# Mutations in a minibinder against a phage tail assembly chaperone

The target was a tail assembly chaperone from unclassified Caudoviricetes, possibly a single domain of it.

Target sequence: MENLNFDNGLKTYCVNGVREITFNPTDSAFVEKLFNAFDTLDKKQSEYEHEASAAKGAELFQIARKRDAEMRETIDQIFGENFCKDVFGDCNVYAFAGGCPIWCNFILSVIETVDNASEKEYATTNPRLQKYMGKYQKYNR

Starting minibinder sequence: MSEEEELREELKELRNSIRTVLEKIKNGDLSPEVQFQLEDLAEDIIKYRIILLDDPSGNDNDEFYDELKEIFEEYVEAYEELEEKLS

Backbone model:
Amino acid sequence: MENLNFDNGLKTYCVNGVREITFNPTDSAFVEKLFNAFDTLDKKQSEYEHEASAAKGAELFQIARKRDAEMRETIDQIFGENFCKDVFGDCNVYAFAGGCPIWCNFILSVIETVDNASEKEYATTNPRLQKYMGKYQKYNR
Amino acid sequence: MSEEEELREELKELRNSIRTVLEKIKNGDLSPEVQFQLEDLAEDIIKYRIILLDDPSGNDNDEFYDELKEIFEEYVEAYEELEEKLS
Repeated sequence: MENLNFDNGLKTYCVNGVREITFNPTDSAFVEKLFNAFDTLDKKQSEYEHEASAAKGAELFQIARKRDAEMRETIDQIFGENFCKDVFGDCNVYAFAGGCPIWCNFILSVIETVDNASEKEYATTNPRLQKYMGKYQKYNR
Repeated sequence: MSEEEELREELKELRNSIRTVLEKIKNGDLSPEVQFQLEDLAEDIIKYRIILLDDPSGNDNDEFYDELKEIFEEYVEAYEELEEKLS
């Protein structure tokens, strides 16, 4: 059987030196996967504020563990089984680093990667891209 | 109302929600409810940021990118205020 070889645009990134992830950062299906995962999560988590207002002691810890587990499930659905265990370990993903939850720091780095890849593809293929390049440079500062 | 006008109003509401939570924290409300509100606001910021990745408008995202950057900065301020008061 002969191979049909082509570049499918897949890029591999090493996350904090512990786990590799692979995706095409210009792939609209990947962006759709991100959107659907977080839209689903938003629906699951819409009632925790009400639960917390009525919760006491151990119930608050249960709510926090549930939120952590649901966020981990959402991220693992995108990046593969055991991703959050490999990257975040046993740390609750809502723990702070630099003023943000650590899950948020990770997702923002993915978003920035997608933004940068879109800018590069536009620059190489679209002569009207000067205006778009200016927007991207301003945003990425 | 157009999709752009709807998004503009939604970002205004998100910014106001963050400011409301920051004022609660400044006034000493450090309850678990306030902490979960901040967690929910982070999810909202990410949701809007993902939406902007898929916007096909071509030349008018600059306004929304700039506004989300400011909203994120205000969010970080609220988190830092909470962290300081809990320490």

All structures and outcomes described here reflect a computational model's view of the interface, and none was measured experimentally.

## Step 1: D62->S

With D62->S in place, the binder was predicted to match the baseline, at this point the starting design. Neither aspartate nor serine at this helix 3 position made a persistent contact with the target, which probably explains why the charge was dispensable. The mutation was not kept.

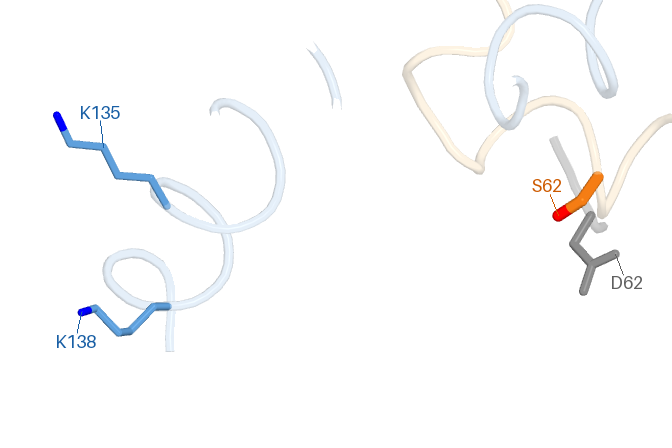
D62->S near target K135 and K138, with the old side chain in gray, the new one in orange and target residues in blue. These views use one predicted model apiece and draw its polar contacts as dashes; the text follows the consensus of the predictions, so the two can differ.

## Step 2: F36->W

As a result of F36->W, predicted affinity decreased sharply. On helix 2, F36 had rested against target A52, I63 and R67. Tryptophan retained these partners and reached Y48, but the binder shifted, separating its E43 from target M71 and its I46 from target F38. The larger ring may have fitted only at the expense of packing farther along the helix. Phenylalanine was retained.

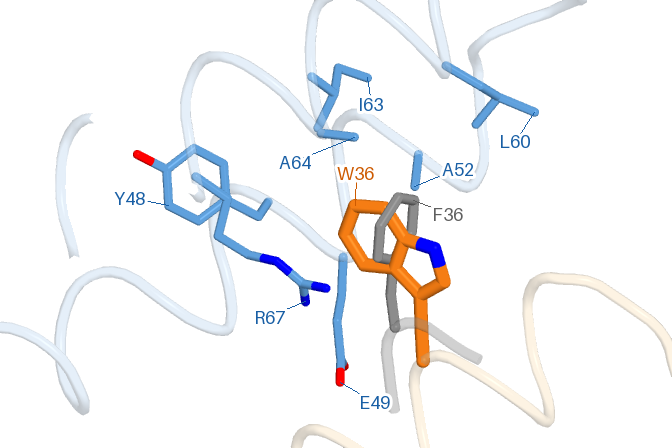
F36->W among target Y48, A52, I63 and R67.

## Step 3: Y65->F

One would expect the Y65->F variant to bind about as tightly as the baseline. Both rings, on helix 3, only grazed target D115, suggesting that the tyrosine hydroxyl contributed little. Some added packing along binder helix 2 brought no clear benefit, and the baseline was unchanged.

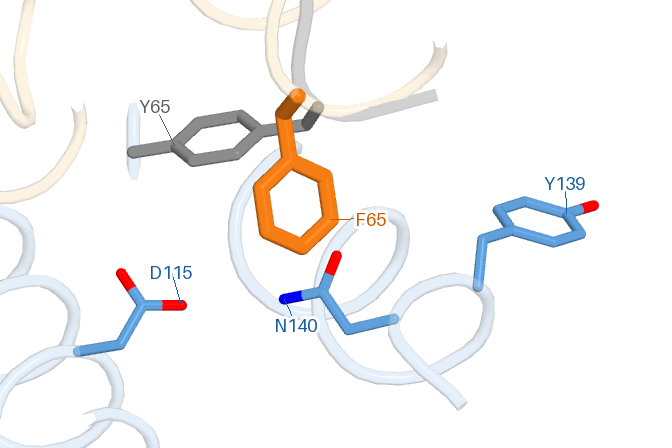
Y65->F beside target D115, Y139 and N140.

## Step 4: Y79->L

With Y79->L in place, the binder appeared to equal the baseline in modelled affinity. Y79, on helix 3, had lain against a target loop at F96, G99 and P101. Leucine gave up P101 but kept the others, so a smaller, nonaromatic side chain seemed adequate there. It was not adopted.

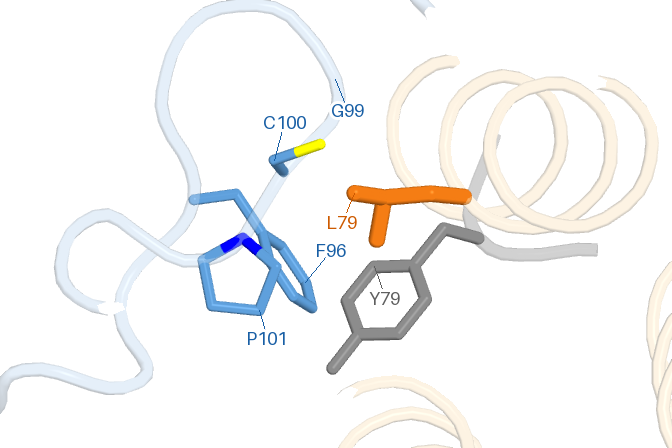
Y79->L against target F96, G99, C100 and P101.

## Step 5: D40->W + I46->F

As a result of D40->W + I46->F, predicted affinity fell steeply, and the binder could no longer be placed reliably on the target. Both positions lay on helix 2. D40 had formed a salt bridge with target R67, despite the nearby negative charge of target E49. I46 had nestled among target F38, W103, C104, I107 and L108. Losing the salt bridge or crowding the hydrophobic patch could each have been responsible. Both mutations were discarded.

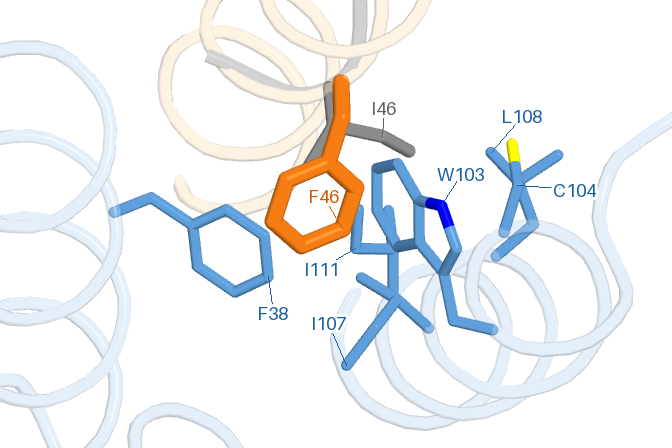
I46->F, with the variant superimposed on the earlier design's pose, among target F38, W103, C104, I107 and L108.

## Step 6: K47->F

One would expect the K47->F variant to bind more tightly than the baseline. K47, on helix 2, had formed a salt bridge with target D42, whereas phenylalanine packed against target F35, F38 and D39. The binder shifted, and its I50 gained contact with target I111. Covering aromatic surface was probably worth more than the ion pair, which would have had to compete with water. This variant became the baseline.

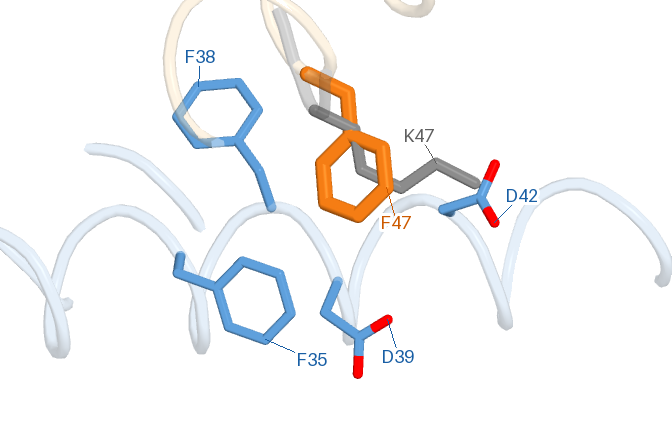
K47->F near target F35, F38, D39 and D42.

## Step 7: F36->Y + F72->Y

With F36->Y + F72->Y in place, the binder was predicted to fall far short of the baseline, and no reliable bound arrangement emerged. F36 had contacted target I63 and R67, while F72, on helix 3, had contacted target C100 and L108. Burying a hydroxyl without a hydrogen-bond partner is costly and might have occurred at either site, but the two effects could not be separated. Both phenylalanines stayed.

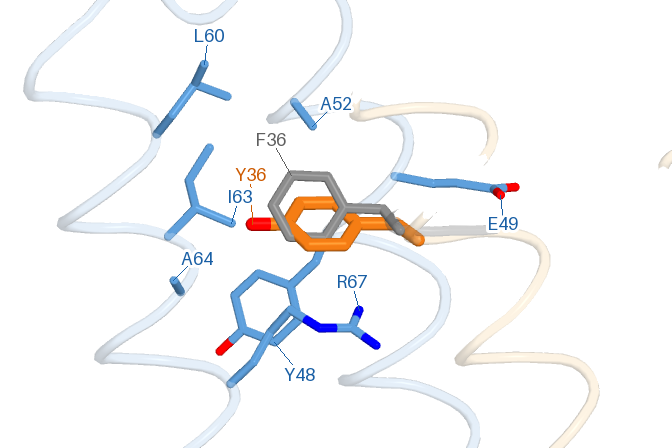
F36->Y among target Y48, A52, I63 and R67.

## Step 8: Y79->H

As a result of Y79->H, predicted affinity increased. Histidine packed against target F96 and G99, just as tyrosine did in the baseline, and binder E39 gained packing against target R67. A compact, polar ring may have suited the loop, although the contacts did not clearly explain the gain. Leucine, also smaller than tyrosine, had been neutral on the earlier baseline, so size alone seemed an insufficient explanation. H79 was carried forward.

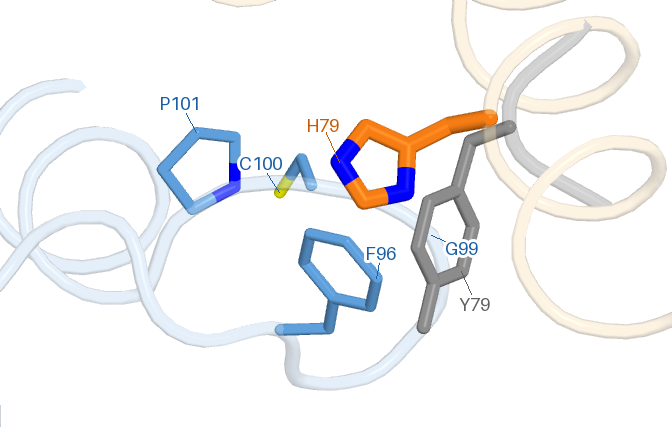
Y79->H against target F96, G99, C100 and P101.

## Step 9: E43->F

One would expect the E43->F variant to bind much more weakly than the baseline. E43, on helix 2, had combined a salt bridge to target R67 and a hydrogen bond to Y94 with packing against M71 and W103. Phenylalanine kept that packing and added target F38, L41 and Q45, but could form neither polar bond. Binder P32 also lost target L60, and binder F36 lost target I63 and A64. The extra hydrophobic contact apparently could not replace a well-paired carboxylate, and glutamate was retained.

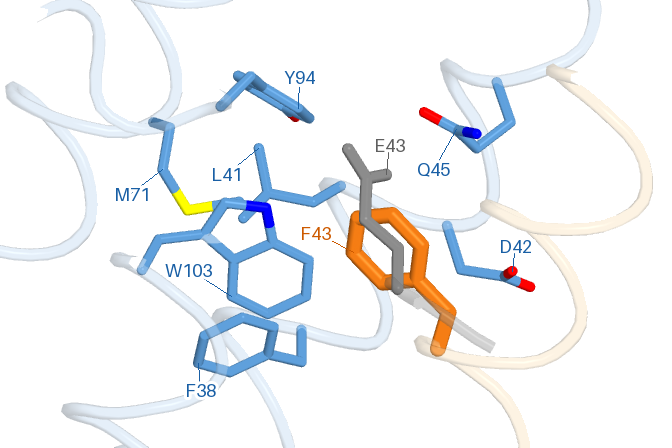
E43->F surrounded by target F38, L41, Q45, M71, Y94 and W103.

## Step 10: L38->V

With L38->V in place, the binder was computed to perform much like the baseline. Although it lay on helix 2, binder position 38 had no lasting contact with the target as either leucine or valine, consistent with the neutral result. The mutation was not kept.

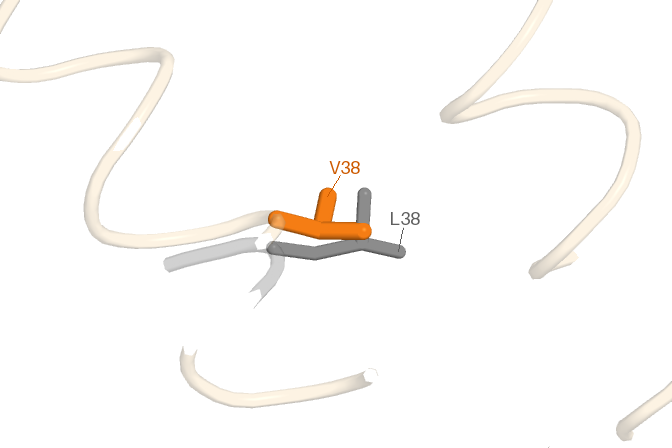
L38->V, with no target residue close enough to be drawn.

## Step 11: Q37->Y + E39->Q

As a result of Q37->Y + E39->Q, both on helix 2, predicted affinity rose. Tyrosine lay against target E49, as glutamine had. Q39 preserved the packing against target R67 and Y94 but gave up the salt bridge to R67. Elsewhere, binder E83 gained a hydrogen bond to the backbone of target G99. The broader ring at 37 may have helped, as may reduced crowding of negative charge beside binder D40 and E43, but neither mutation was tested alone. Both entered the baseline.

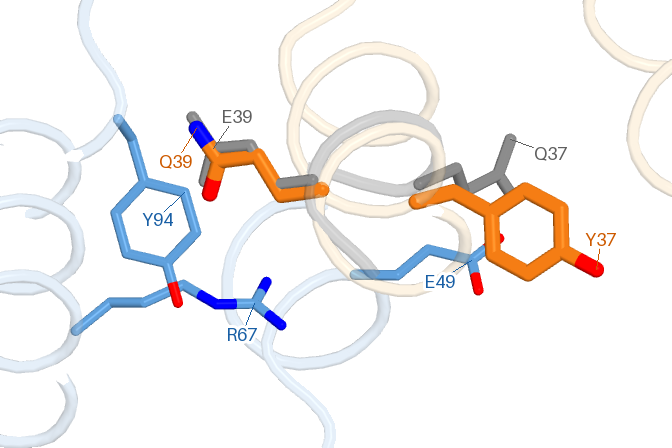
Q37->Y + E39->Q beside target E49, R67 and Y94.

## Step 12: I46->V

One would expect the I46->V variant to bind roughly as tightly as the baseline. The shorter side chain still reached target F38, W103 and L108 but lost C104, I107 and I111. A branched aliphatic residue that preserved the remaining contacts was apparently sufficient in this patch. With no advantage to valine, isoleucine stayed.

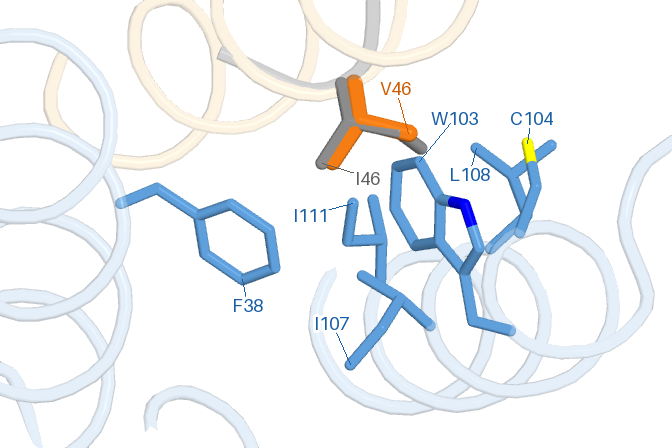
I46->V among target F38, W103, C104, I107, L108 and I111.

## Step 13: I18->V

With I18->V in place, the binder appeared to match the baseline's predicted affinity. Neither side chain at this helix 1 position engaged the target consistently, and the binder's fold presumably tolerated the loss of a methylene group. The baseline was unchanged.

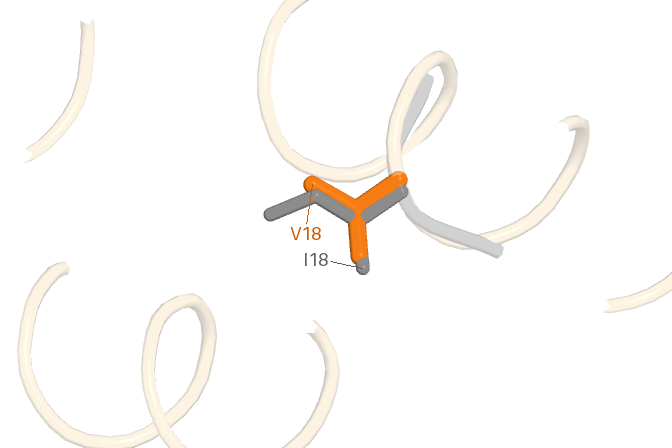
I18->V, with no target residue near enough to be shown.

## Step 14: E33->L + R49->Y

As a result of E33->L + R49->Y, predicted affinity decreased. Both lay on helix 2. Leucine kept the contact of E33 with target S53 and added A52. Tyrosine kept the contact of R49 with target I111 and added L108, but the salt bridge to target D115 disappeared. That loss was a plausible cause, although an effect of L33 could not be excluded. Neither mutation was carried forward.

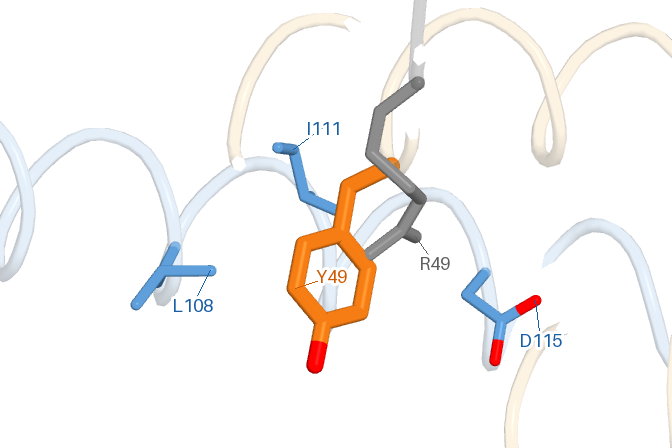
R49->Y beside target L108, I111 and D115.

## Step 15: D54->E

One would expect the D54->E variant to bind about as well as the baseline. D54, on helix 2, had only brushed target V31, and the longer glutamate also brushed F35. Such glancing contacts between an acid and nonpolar residues probably offered little, and aspartate was retained.

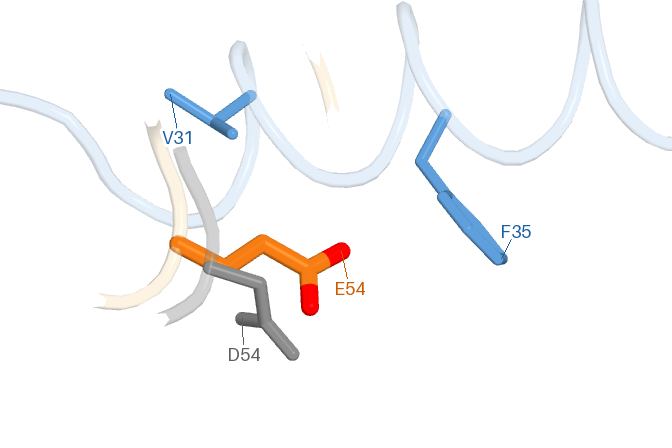
D54->E near target V31 and F35.

## Step 16: V76->A

With V76->A in place, the binder was predicted to underperform the baseline by a wide margin. V76, on helix 3, had made only marginal contact with target G98 and G99, and alanine with G99 alone, a change too small to explain the result. On binder helix 2, F36 lost target Y48 and its backbone hydrogen bond to target R67, while Q39 traded packing against R67 for a hydrogen bond. Valine may therefore have supported the arrangement of the binder's helices. It was kept.

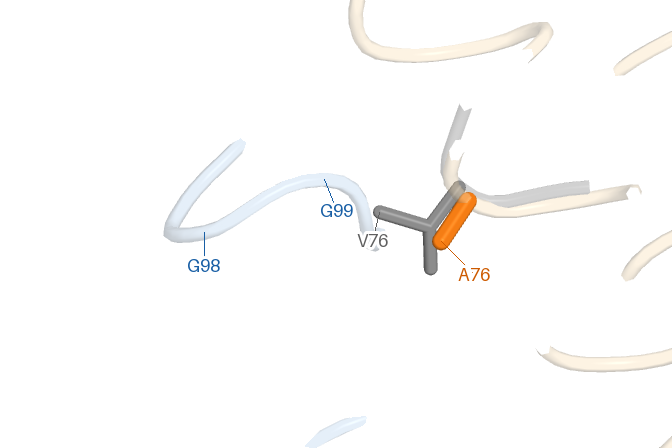
V76->A next to target G98 and G99.

## The final design and the target's preferences

The best design was the baseline established in step 11, carrying Q37->Y + E39->Q + K47->F + Y79->H. It was predicted to bind far better than the starting design, with a confidently modelled interface.

Final sequence: MSEEEELREELKELRNSIRTVLEKIKNGDLSPEVQFYLQDLAEDIIFYRIILLDDPSGNDNDEFYDELKEIFEEYVEAHEELEEKLS

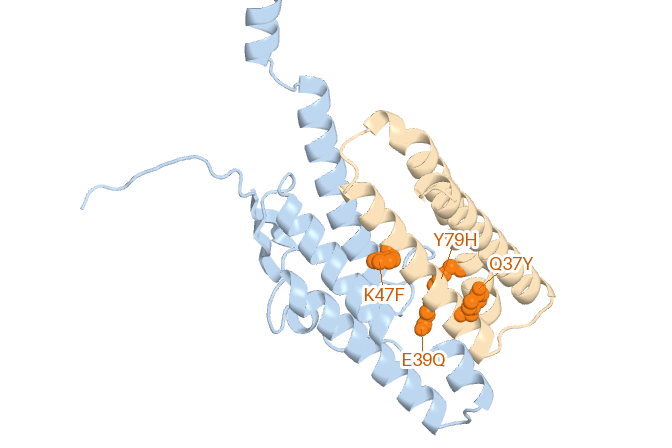
The whole final complex, with the target in pale blue, the binder in pale orange and side chains that differ from the start as orange spheres.

The predictions favored a hydrophobic face on binder helix 2, with I46, F47, I50, I51 and L53 covering the target surface around F35, F38, W103, L108 and I111. Position 46 accepted either isoleucine or valine, while 47 did better with an aromatic ring than with lysine. At 36, phenylalanine suited the site around target I63 and R67.

Polar pairing also appeared to matter, most clearly between binder E43 and target R67 and Y94. The salt bridges from binder D40 to target R67 and from binder R49 to target D115 seemed worth preserving, although each was removed only alongside another mutation. Tyrosine at 37 and glutamine at 39 were favored as a pair. On helix 3, the preferred design had phenylalanine at 72, valine at 76 and histidine at 79, along the target loop spanning F96 to P101.

The predictions argued against tryptophan at 36, phenylalanine at 43 and alanine at 76, and against the combinations D40->W + I46->F, F36->Y + F72->Y and E33->L + R49->Y. Added packing tended not to pay when it displaced existing contacts, and modest changes at binder positions 18, 38, 54, 62 and 65 made little predicted difference.